# Fitting a nanobody to a cysteine-rich surface on a Clostridium DUF4280 protein

How does a binder grip a surface that offers so little charge? This site, on a DUF4280 domain-containing protein from Clostridium, consisted largely of cysteines, serines and aliphatic side chains, spread over strands and loops. A partner had to cover the nonpolar patches while still providing for the exposed backbone between them.

The target's sequence: MGVEYIVRGAVMCCSCGSCPSNIKIPISHGSYVDNVPILNKTDNTTANISTFGICILTEKPCVVSPGQWTDVQEDKLISGNPALTTNSIMFTNCGGIIRFITSGQ

The starting nanobody: QVQLQESGGGLVQAGGSLRLSCAASGSTEIIYEMGWYRQAPGKEREFVATILLLGTTKYADSVKGRFTISRDNAKNTVYLQMNSLKPEDTAVYYCAVRAFTPRPPRDLVDYWGQGTQVTVSS

Here is the predicted structure of the unmutated complex.
């Protein structure tokens, strides 16, 4: 998959999560690809990122403590903040890694 | 639809080694999890090892330290290196994967291989 902007519904996985999860954006920033909202670096809260099922190592619910997005597209601003792409990653505050599997497109 | 092709089974002496392979093909689906299960005669199918897309692994207690799972994401292939084999490792080994399409609906679907026989003689 080439590098693409992330839109609502992009599939993510956590490093130890039993299931992938779709990224959410309850309120659009106002930019769209084919009428689907584009996400930016500020989309780093529990409103955007939910559970990844069970952590396969602990066998307990995979509860996300979101951190900050990195490897964002700095030269493409969505409502003043860099866009997320399929290259973007997050190190969670509990030591996990979140990556995009699809762009949502 | 994902197709699975297993290889590497056979007959080996106790203490020996085998390397199983399973290639996933025939689909645009994304292979999220790849793993191995086994079933000995008269027993239930049991978990052996699994590896997630980002590389996290898990092993059954009975194989830890002896078996190593790995995957090559470019080839959509999972491997099981089985060392220090024991007669109780004798079973049909099944490749299993969980996959989803990159487009809606993105349901996770499980696929199973047809199995490869591993026989460990004393």
């Amino acid at each position: 998959m080439g590098v693409e902007y992330i839109v609502r519904g992009a599939v993510m996985c956590c490093s130890c999560g039993s299931c992938p999860s779709n990224i959410k954006i309850p309120i659009s920033h106002g930019s769209y690809v084919d009428n689907v909202p584009i996400l930016n670096k500020t989309d780093n809260t529990t409103a955007n990122i939910s559970t990844f099922g069970i952590c396969i190592l602990t066998e307990k619910p995979c509860v996300v403590s979101p951190g900050q997005w990195t490897d964002v597209q700095e030269d493409k601003l969505i409502s003043g903040n860099p866009a997320l792409t399929t290259n973007s990653i997050m190190f969670t505050n509990c030591g996990g890694i979140i990556r995009f599997i699809t762009s949502g497109q | 639809q994902v197709q699975l092709q297993e290889s590497g089974g056979g007959l080996v002496q106790a203490g020996g080694s085998l390397r199983l392979s399973c290639a996933a093909s025939g689909s645009t689906e994304i292979i999220y999890e790849m793993g191995w299960y086994r079933q000995a005669p008269g027993k239930e199918r049991e978990f052996v090892a699994t590896i997630l897309l980002l590389g996290t692994t898990k092993y059954a207690d009975s194989v830890k330290g002896r078996f190593t799972i790995s995957r090559d994401n470019a080839k959509n292939t999972v491997y099981l290196q089985m060392n220090s084999l024991k007669p109780e490792d004798t079973a049909v080994y099944y490749c299993a994967v969980r996959a989803f399409t990159p487009r809606p609906p993105r349901d996770l679907v499980d696929y199973w291989g047809q199995g490869t026989q591993v026989t460990v003689s004393s």

Residues are numbered sequentially along each chain, without an antibody numbering scheme. All structures and outcomes here came from a prediction model's assessment of the interface, and none from an experiment.

In the starting model, the binder's CDR1 lay against the target's Cys13, Ile101 and the loop from Gly17 to Pro20. CDR2 reached from the target's Ser15 and Cys16 to Ile56 and Glu59, and also met Arg99 and Ile101, while CDR3 covered the area around Val11 and Pro20. Each mutant was made from the running best and compared with it.

## F100R

F100R, in CDR3, was predicted to be severely damaging. The binder's Phe100 had rested on the target's Val11, Pro20 and Ile101, and with arginine the model could not place the binder reliably. Those target side chains are all nonpolar, so a charged group would probably find nothing there to compensate for the water it shed.

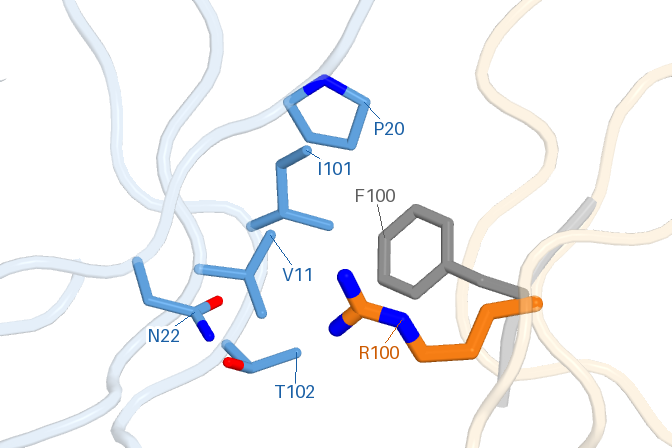
F100R laid onto the earlier pose near the target's Val11, Pro20 and Ile101, with the old side chain gray, the new one orange and target residues blue. Only one of the repeated predictions is pictured each time, with dashes for its possible hydrogen bonds; the discussion ignores those that don't recur across predictions.

## Y32G and T57L

The mutant combining Y32G in CDR1 with T57L in CDR2 scored far below the running best. The binder's Tyr32 had touched the target's Cys13, Ser18, Cys19, Pro20 and Ile101 and hydrogen-bonded to the backbone of Gly17, whereas its Thr57 only grazed the target's Leu57. No dependable pose remained. Losing the tyrosine seemed the likelier cause, although the pair did not separate the two effects.

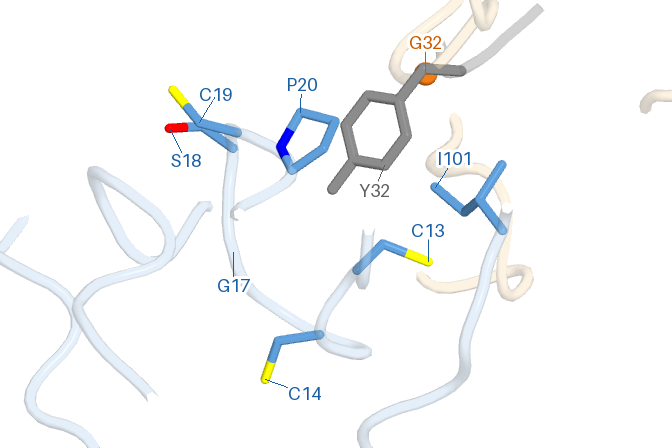
Y32G beside the target's Cys13, Gly17 to Pro20, and Ile101.

## L52A

L52A was predicted to impair binding greatly. The binder's Leu52, in CDR2, had nestled against the target's Cys16 and Ile56, and the alanine mutant had no well-defined position on the target. A lone methyl group was presumably too short to bridge these two loops.

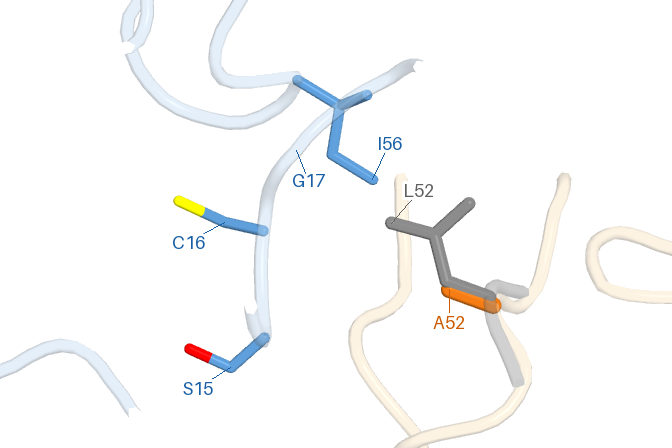
L52A laid onto the earlier pose, near the target's Cys16 and Ile56.

## F100Q

For F100Q, the predicted effect was strongly negative. Glutamine replaced the ring that covered the target's Val11, Pro20 and Ile101, and the pose became uncertain. Since glutamine is neutral, charge alone seemed insufficient to explain the arginine result: both mutations traded a broad nonpolar face for a flexible, polar chain.

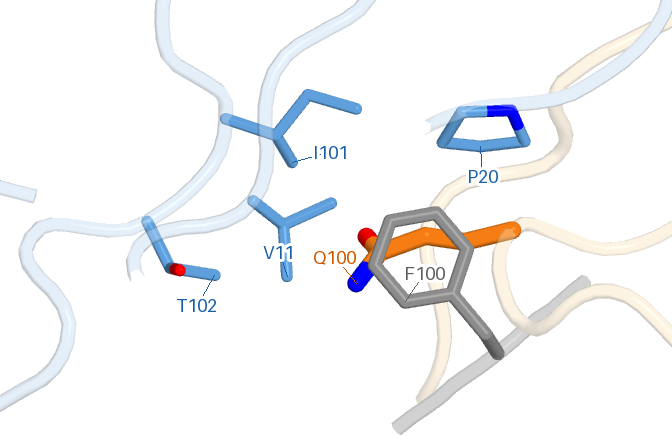
F100Q with the target's Val11, Pro20, Ile101 and Thr102.

## L54F and V109K

Together, L54F in CDR2 and V109K in CDR3 were predicted to be advantageous. The binder's Leu54 had touched the target's Cys13, Ser15 and Arg99; phenylalanine kept Cys13 and Arg99 and exchanged Ser15 for Ile101. A flat ring plausibly covered this strand surface better. Neither valine nor lysine at binder position 109 made a lasting contact, but this mutant alone could not assign the credit. Both mutations entered the running best.

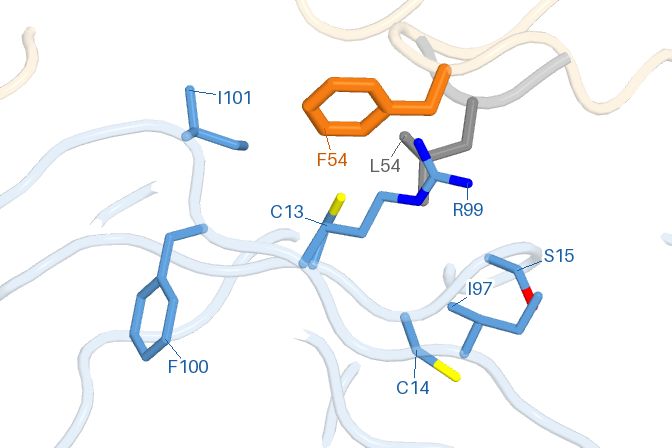
L54F among the target's Cys13, Ser15, Arg99 and Ile101.

## F54G

F54G was predicted to be very harmful. It removed the binder side chain that lay across the target's Cys13, Arg99 and Ile101, and the model no longer settled on an arrangement. Glycine probably left that patch uncovered, and may also have loosened CDR2.

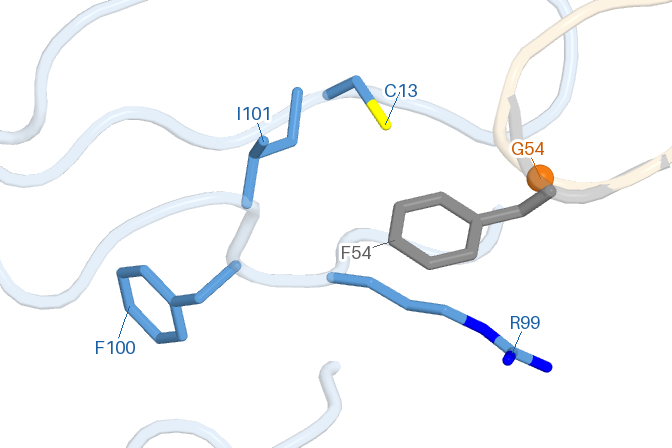
F54G laid onto the earlier pose, facing the target's Cys13, Arg99 and Ile101.

## K58R

K58R, in CDR2, was predicted to be tolerated, scoring about level with the running best. The binder's Lys58 leaned on the target's Ile56, hydrogen-bonded to its backbone and formed a salt bridge with Glu59. Arginine reproduced all of this, as one might expect of another long, positive side chain. With no clear gain, lysine stayed.

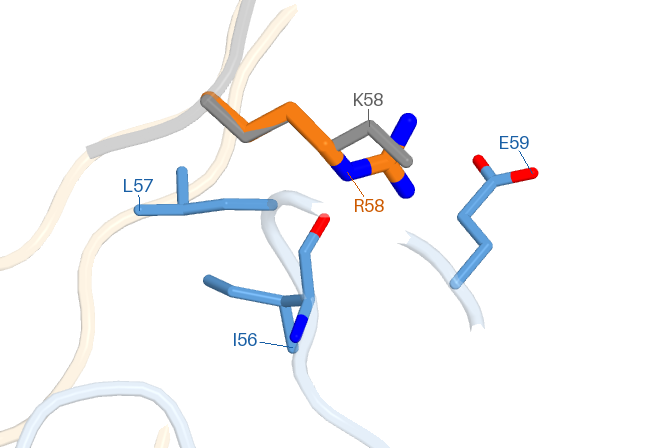
K58R next to the target's Ile56, Leu57 and Glu59.

## R98K

R98K, at the base of CDR3, was predicted to improve binding. The binder's Arg98 had donated a hydrogen bond to the backbone of the target's Ser18, while lysine made no persistent contact. The contacts therefore did not explain the gain, though they suggested that this bond was dispensable. Lys98 was carried forward.

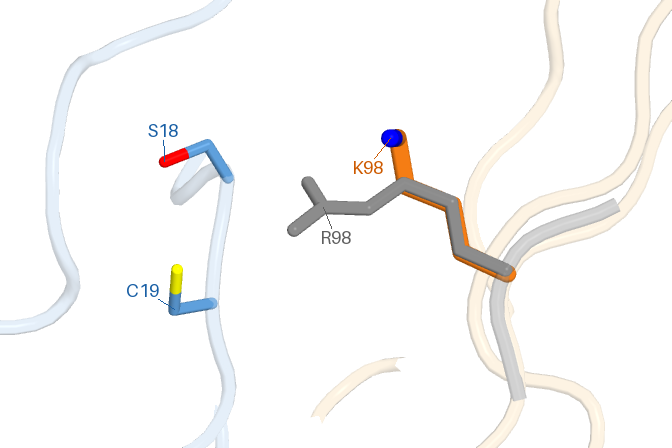
R98K near the target's Ser18 and Cys19.

## K58H

The K58H mutant fell far below the running best in score. Histidine still touched the target's Ile56, but the binder lost both the hydrogen bond to that residue's backbone and the salt bridge to Glu59. Histidine is shorter than lysine or arginine and mostly uncharged at neutral pH, which suggested that this position needed reach and positive charge.

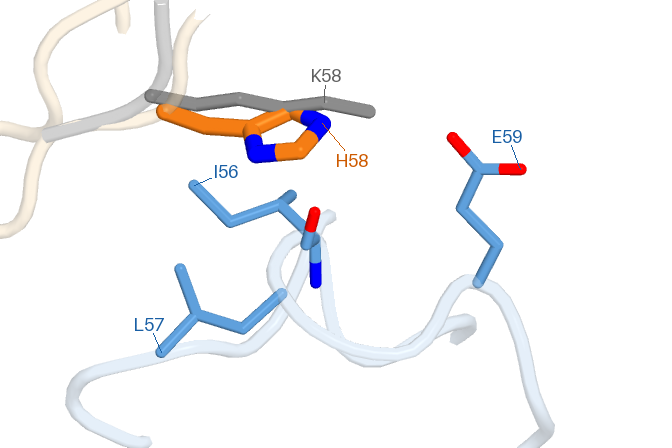
K58H with the target's Ile56, Leu57 and Glu59.

## T56A

The predicted effect of T56A, in CDR2, was negative. The binder's Thr56 had hydrogen-bonded to the backbone of the target's Ser15 while touching Cys16, Ile56 and Leu57. Alanine retained only Cys16. Threonine apparently did double duty, offering a hydroxyl to the backbone and a methyl group to its nonpolar neighbours.

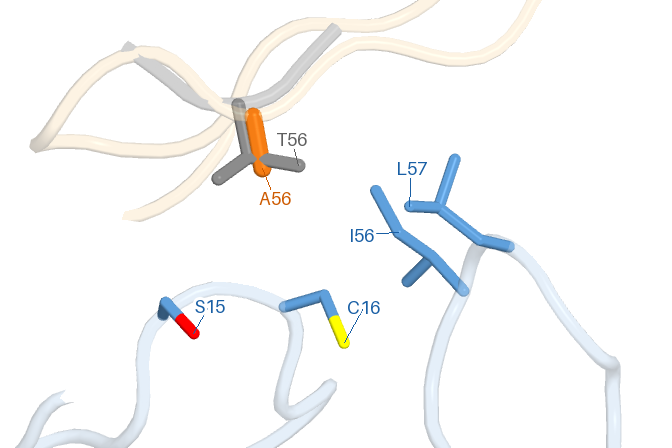
T56A near the target's Ser15, Cys16, Ile56 and Leu57.

## Y32K and F100I

Making Y32K and F100I together was predicted to be highly damaging. The binder's two rings had shared the target's Pro20 and Ile101, with Tyr32 also reaching Cys13, Cys19 and the Gly17 backbone, and Phe100 reaching Val11. No trustworthy pose emerged without them. Lysine brought charge to a largely nonpolar area and isoleucine offered a smaller surface, so either could have been responsible.

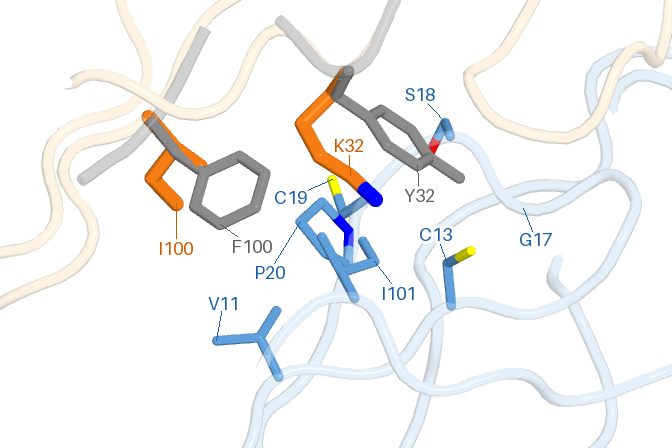
Y32K and F100I laid onto the earlier pose, by the target's Val11, Cys13, Gly17, Pro20 and Ile101.

## K98P

K98P was predicted to impair binding severely. The binder's Lys98 had no stable contact to lose, yet with proline the complex became ill-defined. Proline restricts the backbone and lacks an amide hydrogen, so it may have distorted the base of CDR3 in a way that neither arginine nor lysine did.

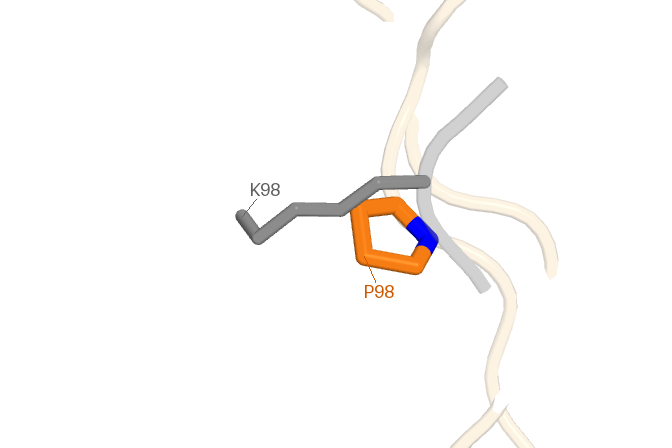
K98P, with no target residue close enough to be drawn.

## Y32W

Y32W scored well below the running best, by a large margin. The binder's tyrosine had fitted among the target's Cys13, Cys19, Pro20 and Ile101 and bonded to the Gly17 backbone; tryptophan yielded no convincing placement. Being aromatic was evidently not enough. The indole is bulkier and lacks the hydroxyl, and either difference might have spoiled the fit.

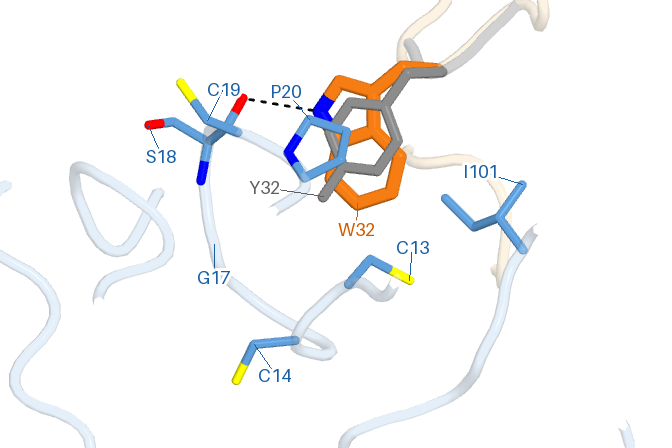
Y32W against the target's Cys13, Gly17 to Pro20, and Ile101.

## L52Y

L52Y was predicted to be markedly harmful. Where the binder's leucine had sat against the target's Cys16 and Ile56, tyrosine left the model unsure how the proteins met. Taken with the alanine mutant, this pointed to a space suited to a medium-sized aliphatic side chain.

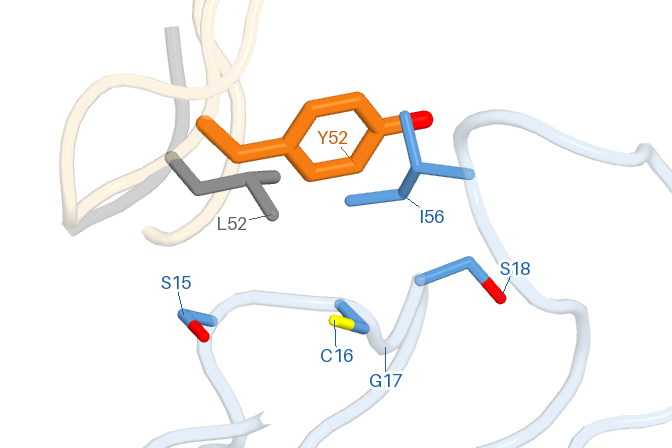
L52Y beside the target's Cys16, Gly17, Ser18 and Ile56.

## L52Y and R106I

Pairing L52Y with R106I in CDR3 gave a mutant that scored below the running best. The binder's Tyr52 kept the target's Ile56 but exchanged Cys16 for Ser18. Nearby, the binder's Thr56 lost touch with the target's Cys16 and Leu57, and Lys58 lost its backbone hydrogen bond, as though the larger ring had displaced CDR2.

The binder's Arg106 had touched the target's Val11 and hydrogen-bonded to Asn22. Isoleucine gave up that bond but lay against Val11, Pro20, Ser21 and Asn22, and the binder's Pro104 also reached Asn22. Because L52Y alone had fared worse, R106I appeared to offset part of the damage, perhaps through this wider contact. It was never tried alone, and neither mutation was kept.

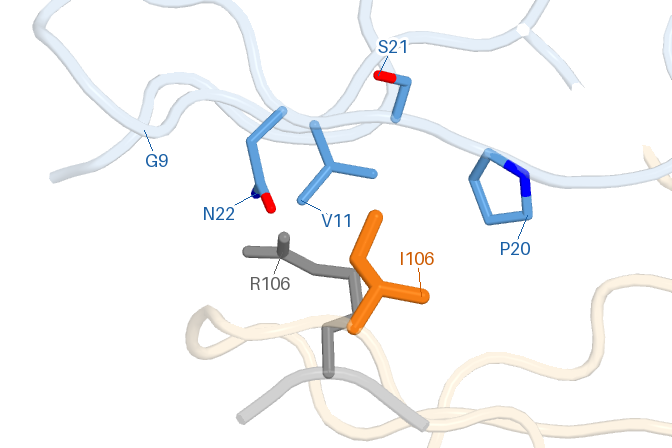
R106I with the target's Val11, Pro20, Ser21 and Asn22.

## F54L

For F54L, the predicted effect was negative and large. The binder's Phe54 had been lying against the target's Cys13 and Arg99, and restoring leucine left no reliable pose. This supported a real contribution from the ring in the earlier double mutant. However, the starting design had docked with leucine, so the size of the loss seemed to depend on the lysines now at binder positions 98 and 109.

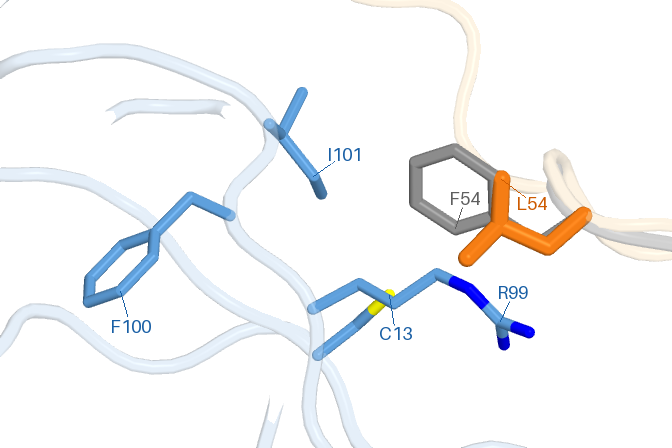
F54L laid onto the earlier pose, near the target's Cys13, Arg99 and Ile101.

## I30L and L52G

I30L in CDR1, combined with L52G, was predicted to impair binding drastically. The binder's Ile30 had touched the target's Ile101, and Leu52 had touched Cys16 and Ile56; the mutant could not be positioned with any certainty. Given the alanine result, glycine at position 52 might have sufficed to cause this, leaving the effect of I30L unknown.

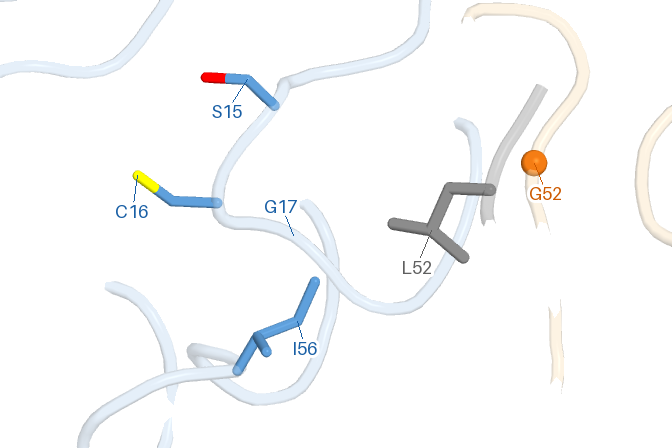
L52G near the target's Ser15, Cys16, Gly17 and Ile56.

## F54Y

F54Y was predicted to be very damaging. It merely added a hydroxyl to the binder's ring beside the target's Cys13 and Arg99, yet the model lost a clear pose. The hydroxyl may have been crowded, or buried without a partner, although no dependable structure was available to show which.

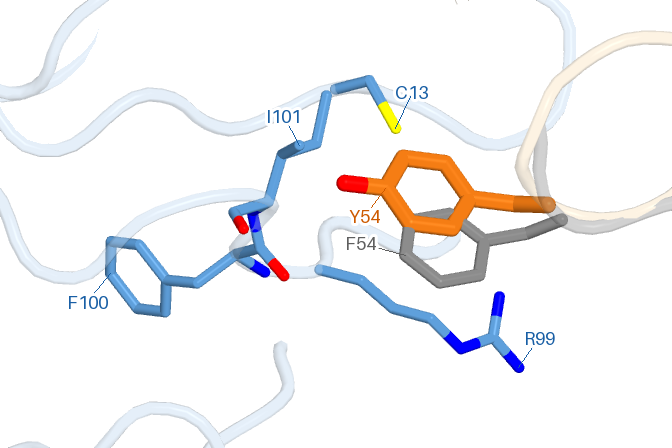
F54Y facing the target's Cys13, Arg99 and Ile101.

## P104R

P104R, in CDR3, was predicted to be highly advantageous. Neither proline nor arginine held a steady contact with the target, but their neighbours in the binder changed. Pro102 gained a backbone hydrogen bond to the target's Asn22, Pro105 came to rest on Val11 and Pro20, and Leu108 let go of Pro20. Removing one proline from this proline-rich loop may have let it settle more closely against the target. The mutation was kept.

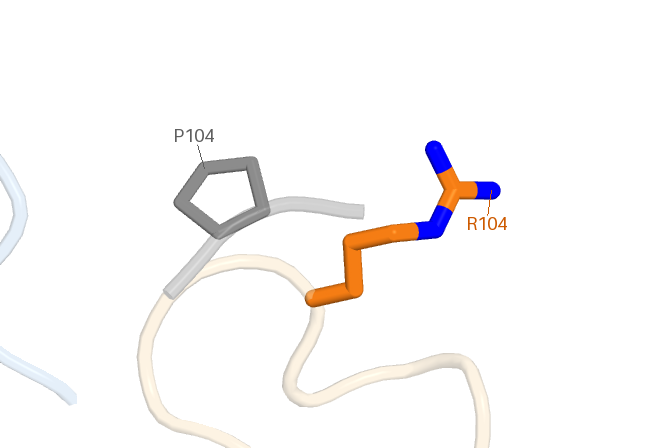
P104R, with the old binder laid onto the new pose and no target residue close enough to be drawn.

## The final design

The best design overall carried L54F, R98K, P104R and V109K. It scored far above the start, and its interface was predicted with confidence.

Its sequence: QVQLQESGGGLVQAGGSLRLSCAASGSTEIIYEMGWYRQAPGKEREFVATILLFGTTKYADSVKGRFTISRDNAKNTVYLQMNSLKPEDTAVYYCAVKAFTPRRPRDLKDYWGQGTQVTVSS

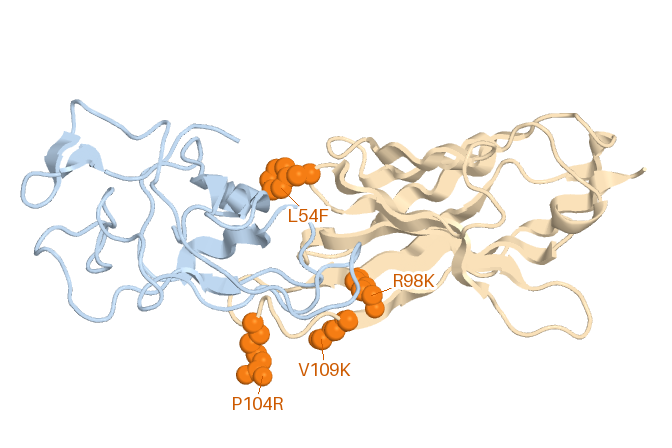
The whole final complex, with the target pale blue, the binder pale orange and the side chains that differ from the start as orange spheres.

## What this target wants from a binder

The predictions favored closely fitted rings over the target's nonpolar surface. In the binder, that meant Tyr32 by the target's Cys13 and Gly17 to Pro20, Phe54 by Cys13 and Arg99, and Phe100 over Val11 and Pro20, all converging on Ile101. The binder's Ile30 and Leu53 also touched that isoleucine, but were not tested individually.

Along the target's loops, the predictions favored a medium-sized aliphatic Leu52 against Cys16 and Ile56, the small hydroxyl-bearing Thr56 at the Ser15 backbone, and lysine or arginine at binder position 58 to reach Glu59. In CDR3 they favored Lys98 and Arg104, neither of which steadily touched the target, with the loop presenting Pro102 and Pro105 to the area around the target's Asn22.

The changes they disfavored were flexible polar side chains at binder position 100, shrinking or enlarging Leu52, stripping the hydroxyl and methyl from Thr56, histidine at 58 and proline at 98. Even close aromatic relatives, tryptophan at 32 and tyrosine at 54, were predicted to bind far less well, so each ring appeared to need the right shape and polarity for its own patch.